# Reading a minibinder interface with transcription elongation factor 1 homolog

The starting design is a 64-residue minibinder that lays two helices against its target, transcription elongation factor 1 homolog from Basidiomycota. Every structure here, like every gain, loss or tie, is computed rather than measured.

Target sequence: MGKRKKSTRTPGAGRKKMPPLDTVFTCLFCHHERAVSCKIDDKARIGYLSCKICGQNFSADTDTLSQPIDVYSQWIDACEDVADNY

Starting design: SPMANMMIEAFIKVLNRLLKRLGSPKARRRIQVIVRRMRRLADKLPASPEVKRRFYRVVDEILQ

Target residues are always labelled as such; all others belong to the binder. Helix 1 runs mainly along a loop that includes target L21, D22, F25, L28 and E33. Helix 2 follows a helix offering both hydrocarbon (target I69 and I76) and acid (target D70, D77 and E80). Each trial mutates the parent, meaning the best design so far, and only an improvement replaces it.

## Helix 2 and the target's acidic side chains

Trial 1 makes L41->Y, at a leucine resting on target E80. Basically, the mutation pushes predicted binding downward. The variant cannot be placed reliably, so crowding by the larger ring is only a guess.

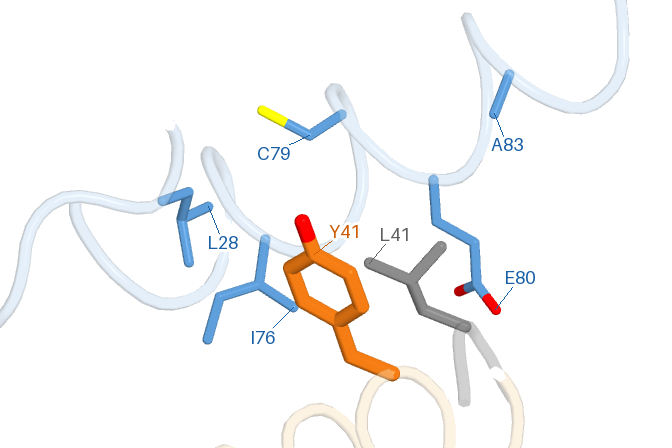
L41->Y near target I76, C79 and E80, with the old side chain gray, the new one orange and target residues blue. Dashes in these pictures mark polar contacts in a single prediction; the discussion ignores those that don't recur across predictions.

Trial 2, K44->Y, replaces a lysine that lies against target E80 and forms a salt bridge with it. Its predicted affinity is compromised. No dependable pose emerges, but neutral tyrosine cannot keep the ion pair, which may explain the loss.

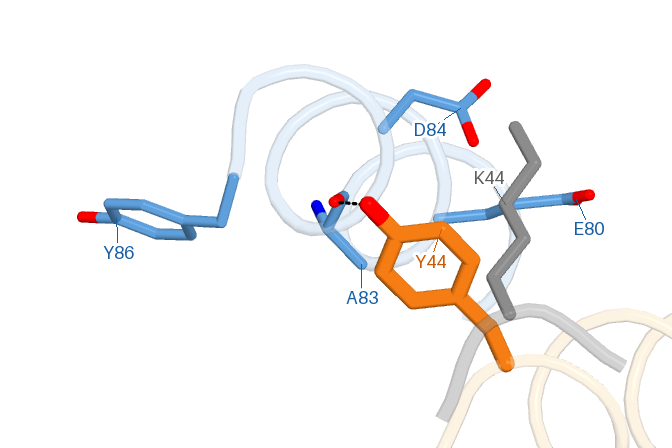
K44->Y beside target E80, A83, D84 and Y86.

Trial 3 is R30->K + L45->F. R30 bridges to target D70, touches target Q67 and hydrogen-bonds to the backbone of target L65; loop residue L45 has no steady contact. With both mutations in place, modelled binding is weaker than the parent's. The geometry is uncertain. Lysine may fail to reproduce arginine's spread of hydrogen bonds, though the phenylalanine could also be responsible.

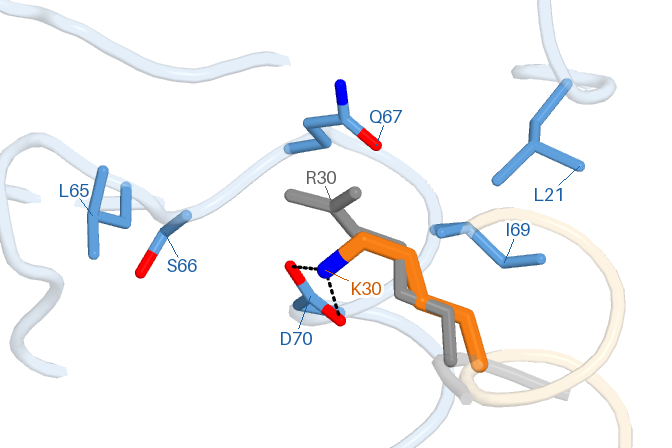
R30->K among target L65, Q67 and D70.

Trial 4, A4->L + K44->L, changes an alanine with no lasting contact and the lysine paired with target E80. The variant shows reduced predicted binding. Its placement is unresolved, but it shares a suspect with trial 2: loss of positive charge at position 44.

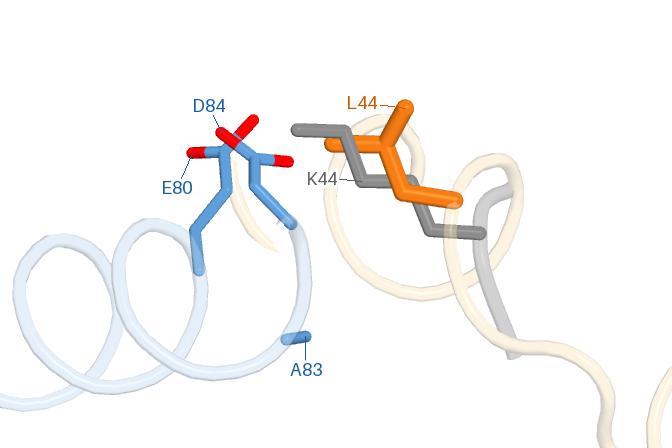
K44->L beside target E80, A83 and D84.

## The middle of the interface and the target loop

Trial 5 is K13->R + I34->L. K13 forms a salt bridge with target E33, while I34 sits on target I69 and S73. Basically, the pair pushes predicted binding sharply upward, and this variant becomes the parent.

R13 keeps the bridge and adds a hydrogen bond to the backbone of target H31. L34 additionally reaches target Y72; elsewhere, L41 gains target I76 and L18 loses target I69. Leucine branches farther from the backbone than isoleucine and may fit this surface better, but neither mutation can be credited alone.

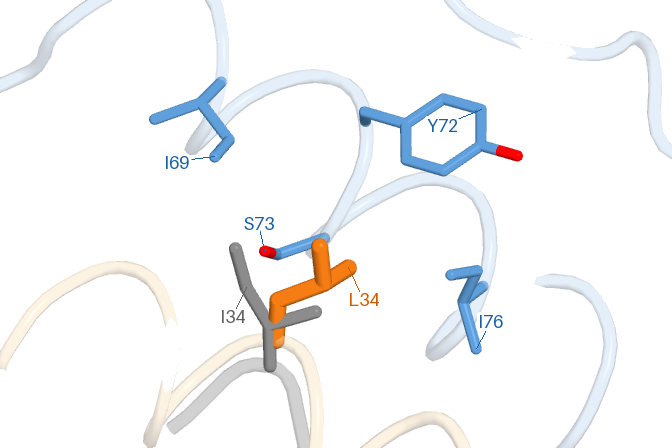
I34->L against target I69, Y72, S73 and I76.

Trial 6 is L18->H + R21->E. In this parent, L18 touches target D22, while R21 lies on target L21 and hydrogen-bonds to the backbones of target P19 and P20. Computed affinity falls into the compromised class. Both positions keep their packing, but those hydrogen bonds vanish, as does the one from R13 to target H31. Glutamate cannot donate to backbone carbonyls, a plausible part of the cost.

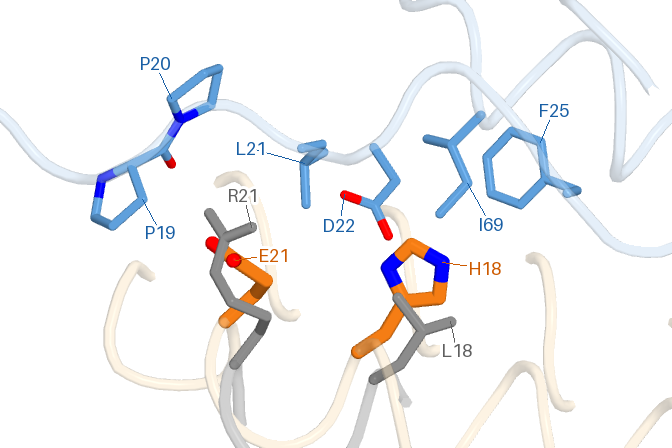
L18->H + R21->E near target P19, P20, L21 and D22.

Trial 7, L18->K, changes only the leucine next to target D22. With lysine in place, expected binding is weaker than the parent's. K18 merely grazes target D22, F25 and I69, forming no salt bridge. Although L41 gains target C79, R13, V14 and R21 lose contacts with the target loop, suggesting that a charge here unsettles helix 1.

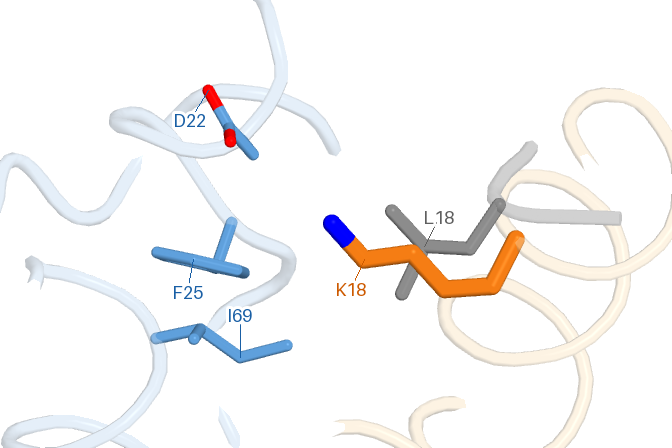
L18->K near target D22, F25 and I69.

## The arginines of helix 2

Trial 8 is M6->E + R37->E. M6 leans on target H31, and R37 on target S73 and D77. The variant shows greatly reduced predicted binding. No trustworthy arrangement is found; repulsion between E37 and target D77 is plausible, although E6 may contribute.

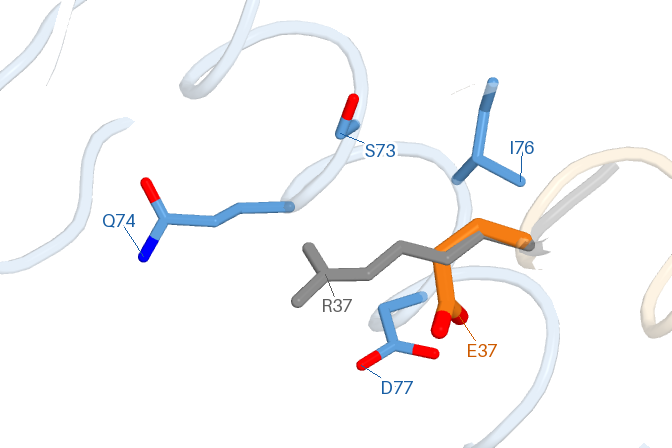
R37->E, laid onto the parent's pose, near target S73, I76 and D77.

Trial 9, I31->T + R37->F, alters that same arginine and an isoleucine touching target L21. Basically, these mutations push modelled binding far downward. The new contacts cannot be established. Phenylalanine removes a charge near an acid and threonine makes a nonpolar contact more polar, so either could hurt.

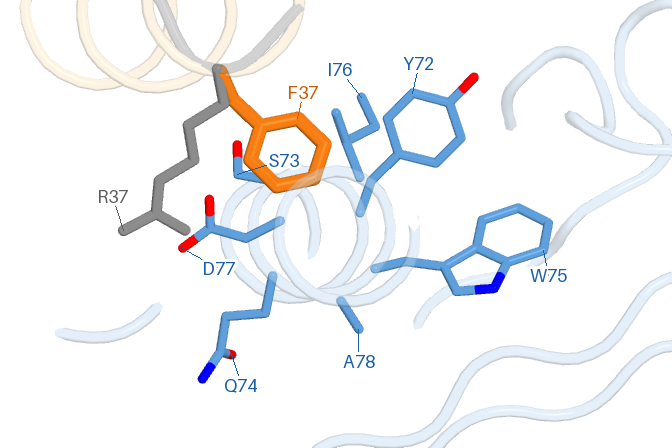
R37->F, laid onto the parent's pose, near target S73, I76 and D77.

Trial 10 is R30->N + L41->R. R30 ties together target L65, Q67 and D70 through polar bonds and touches target L21 and I69; L41 covers target I76 and E80. Predicted affinity is severely compromised. Without a reliable pose, we can only infer that asparagine is too short for that network, or that arginine suits the partly nonpolar site poorly.

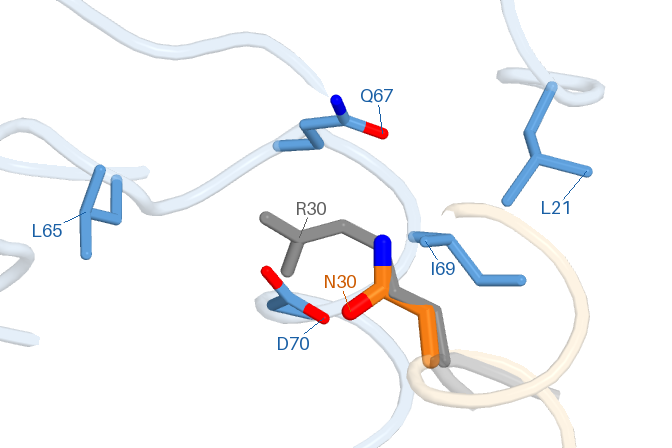
R30->N, laid onto the parent's pose, near target L65, Q67 and D70.

## The edges of the interface

Trial 11, R21->Y, replaces the arginine that meets target L21 and the backbones of target P19 and P20. With tyrosine in place, predicted binding is stronger than the parent's, and the mutation is carried forward.

Y21 spreads across target M18, P19, P20 and L21, hydrogen-bonding to target D22 and the backbone of target P20. Elsewhere, M7 meets target L28, R17 bridges to target D22 and L41 reaches target C79. Aromatic rings pack well on proline, so a ring with a polar tip probably suits this stretch.

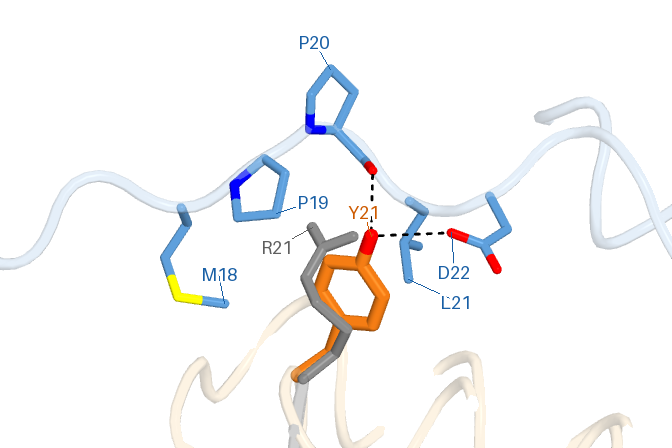
R21->Y along target M18, P19, P20, L21 and D22.

Trial 12 makes M7->I, at the methionine now touching target L28. The variant shows essentially unchanged computed binding, so the parent stays. I7 only brushes target L28 and H31, which suggests that close packing here contributes little.

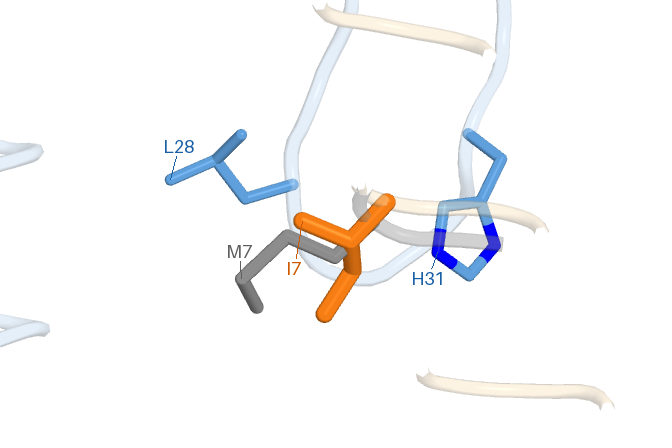
M7->I near target L28 and H31.

Trial 13 is R13->L + K44->R. R13 pairs with target E33, and K44 with target E80 and D84. Basically, predicted binding goes nowhere, and neither mutation is kept. L13 still touches target E33 without the salt bridge, while R44 retains its bridges and adds a hydrogen bond to the backbone of target E80. Both changes may be harmless, or a loss may cancel a gain.

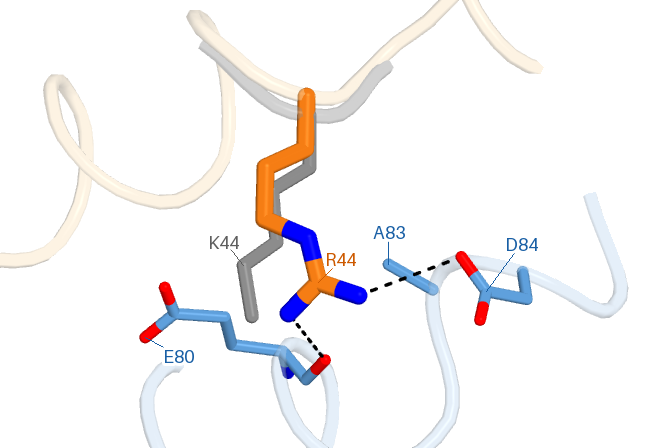
K44->R beside target E80, A83 and D84.

## Packing along both helices

Trial 14 is L18->R + K20->S. L18 rests on target D22, and K20 just skims target M18. Expected affinity is heavily compromised. Yet R18 gains a salt bridge to target D22, packing on target F25 and a hydrogen bond to the backbone of target V24, while S20 remains marginal. Meanwhile V14 loses target F25 and I31 loses target L21, so the new polar bonds may come at the price of more valuable nonpolar packing.

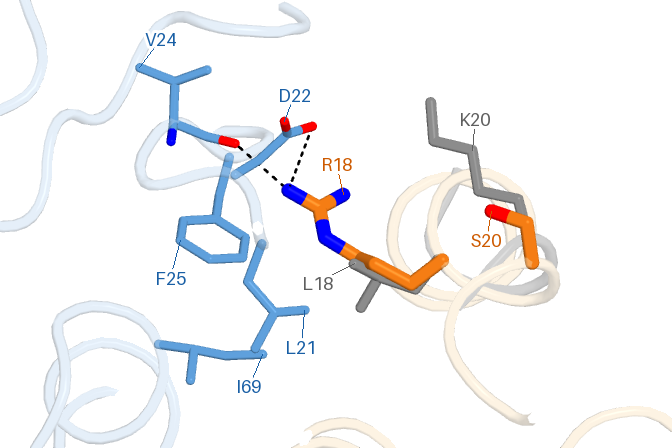
L18->R + K20->S near target L21, D22, V24 and F25.

Trial 15, R37->W, replaces an arginine that lies on target S73 and D77 and now bridges to the latter. With tryptophan in place, modelled binding is far weaker than the parent's. No pose is convincing, but this single mutation isolates position 37. Together with trials 8 and 9, it suggests a preference for a flexible, positive side chain.

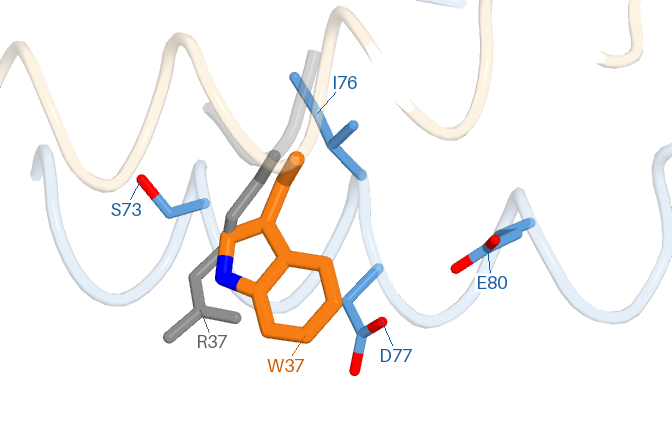
R37->W near target S73, I76, D77 and E80.

Trial 16 is V14->S + Y21->I. V14 nestles against target F25, T26 and Y72, and Y21 spans target M18 through D22. The variant shows much reduced predicted binding. Its position on the target is unclear. Serine offers less to the target's aromatic rings, and isoleucine lacks tyrosine's ring and hydroxyl; either could matter.

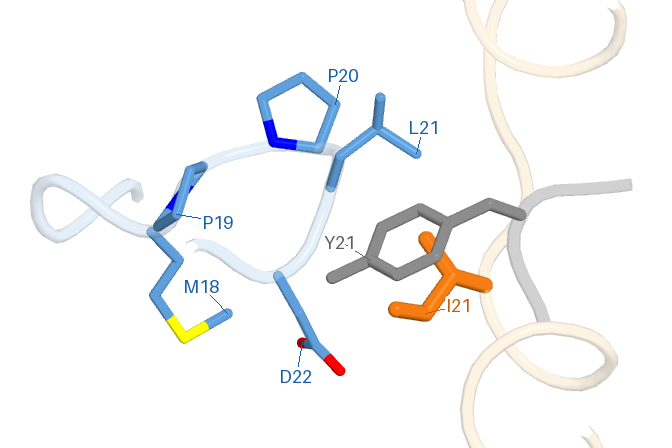
Y21->I along target M18, P19, P20, L21 and D22.

Trial 17 is F11->M + S24->D. F11 contacts target L28 and I76, while loop residue S24 has no steady partner. Basically, the pair pushes computed binding strongly upward, and both mutations join the parent.

M11 makes only glancing contact with target L28 and I76, and D24 has no stable contact. A10 gains target L28, L18 regains target I69, and R37 trades its bridge with target D77 for a hydrogen bond to the backbone of target S73. Flexible methionine might let the helices settle, but the contacts do not clearly explain so large a gain.

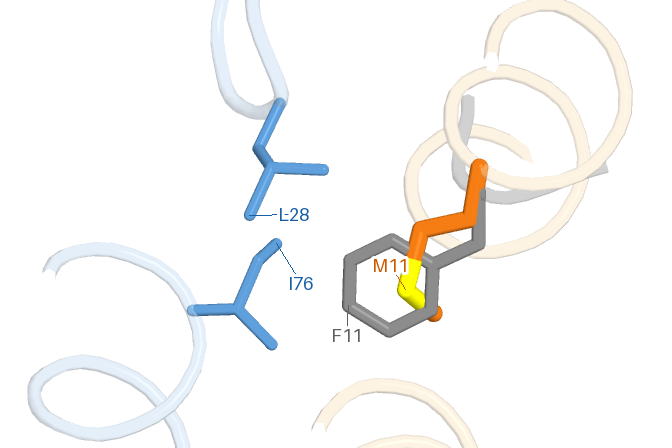
F11->M near target L28 and I76.

Trial 18, Y21->L, changes just the tyrosine that covers target M18 through L21 and hydrogen-bonds to target P20 and D22. Predicted affinity is compromised. The leucine keeps only packing on target P19 and L21; R13 also loses its hydrogen bond to target H31, and R37 its contact with target I76. Hydrophobicity alone seems insufficient at position 21.

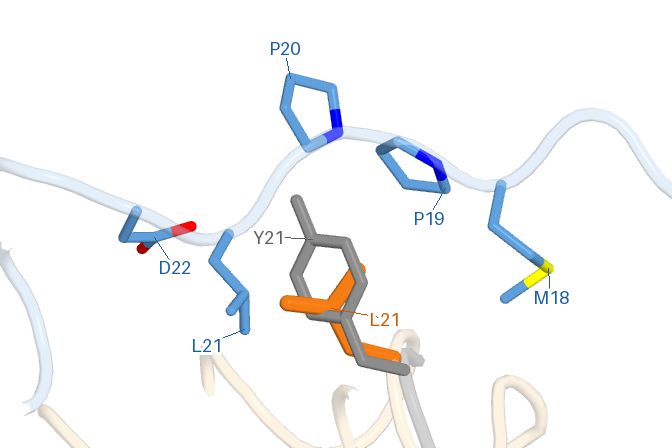
Y21->L along target M18, P19, P20, L21 and D22.

## The whole interface

The best design of the series carries F11->M + K13->R + R21->Y + S24->D + I34->L and is predicted to bind far better than the start.

Final sequence: SPMANMMIEAMIRVLNRLLKYLGDPKARRRIQVLVRRMRRLADKLPASPEVKRRFYRVVDEILQ

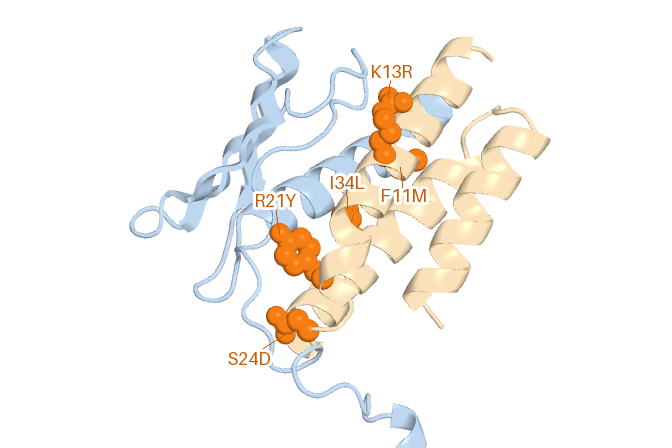
The final complex, with the target pale blue, the binder pale orange and side chains that differ from the start as orange spheres.

Along the target loop, the predictions favor nonpolar side chains at binder positions 14 and 18, and tyrosine at 21 for both packing and hydrogen bonds. Along the target helix, they favor leucines at 34 and 41, bordered by positive charge: arginines at 30 and 37, and lysine or arginine at 44. R13 with L34, and M11 with D24, are favored as pairs, and the evidence for positions 14 and 30 also comes only from paired mutations.

The predictions argue against polar or charged residues at 18, aromatics at 37 or 41, an acid at 21 or 37, and loss of charge at 44. A nearby target acid is not reason enough to add a positive residue: charge appears to help most where it leaves the nonpolar packing intact.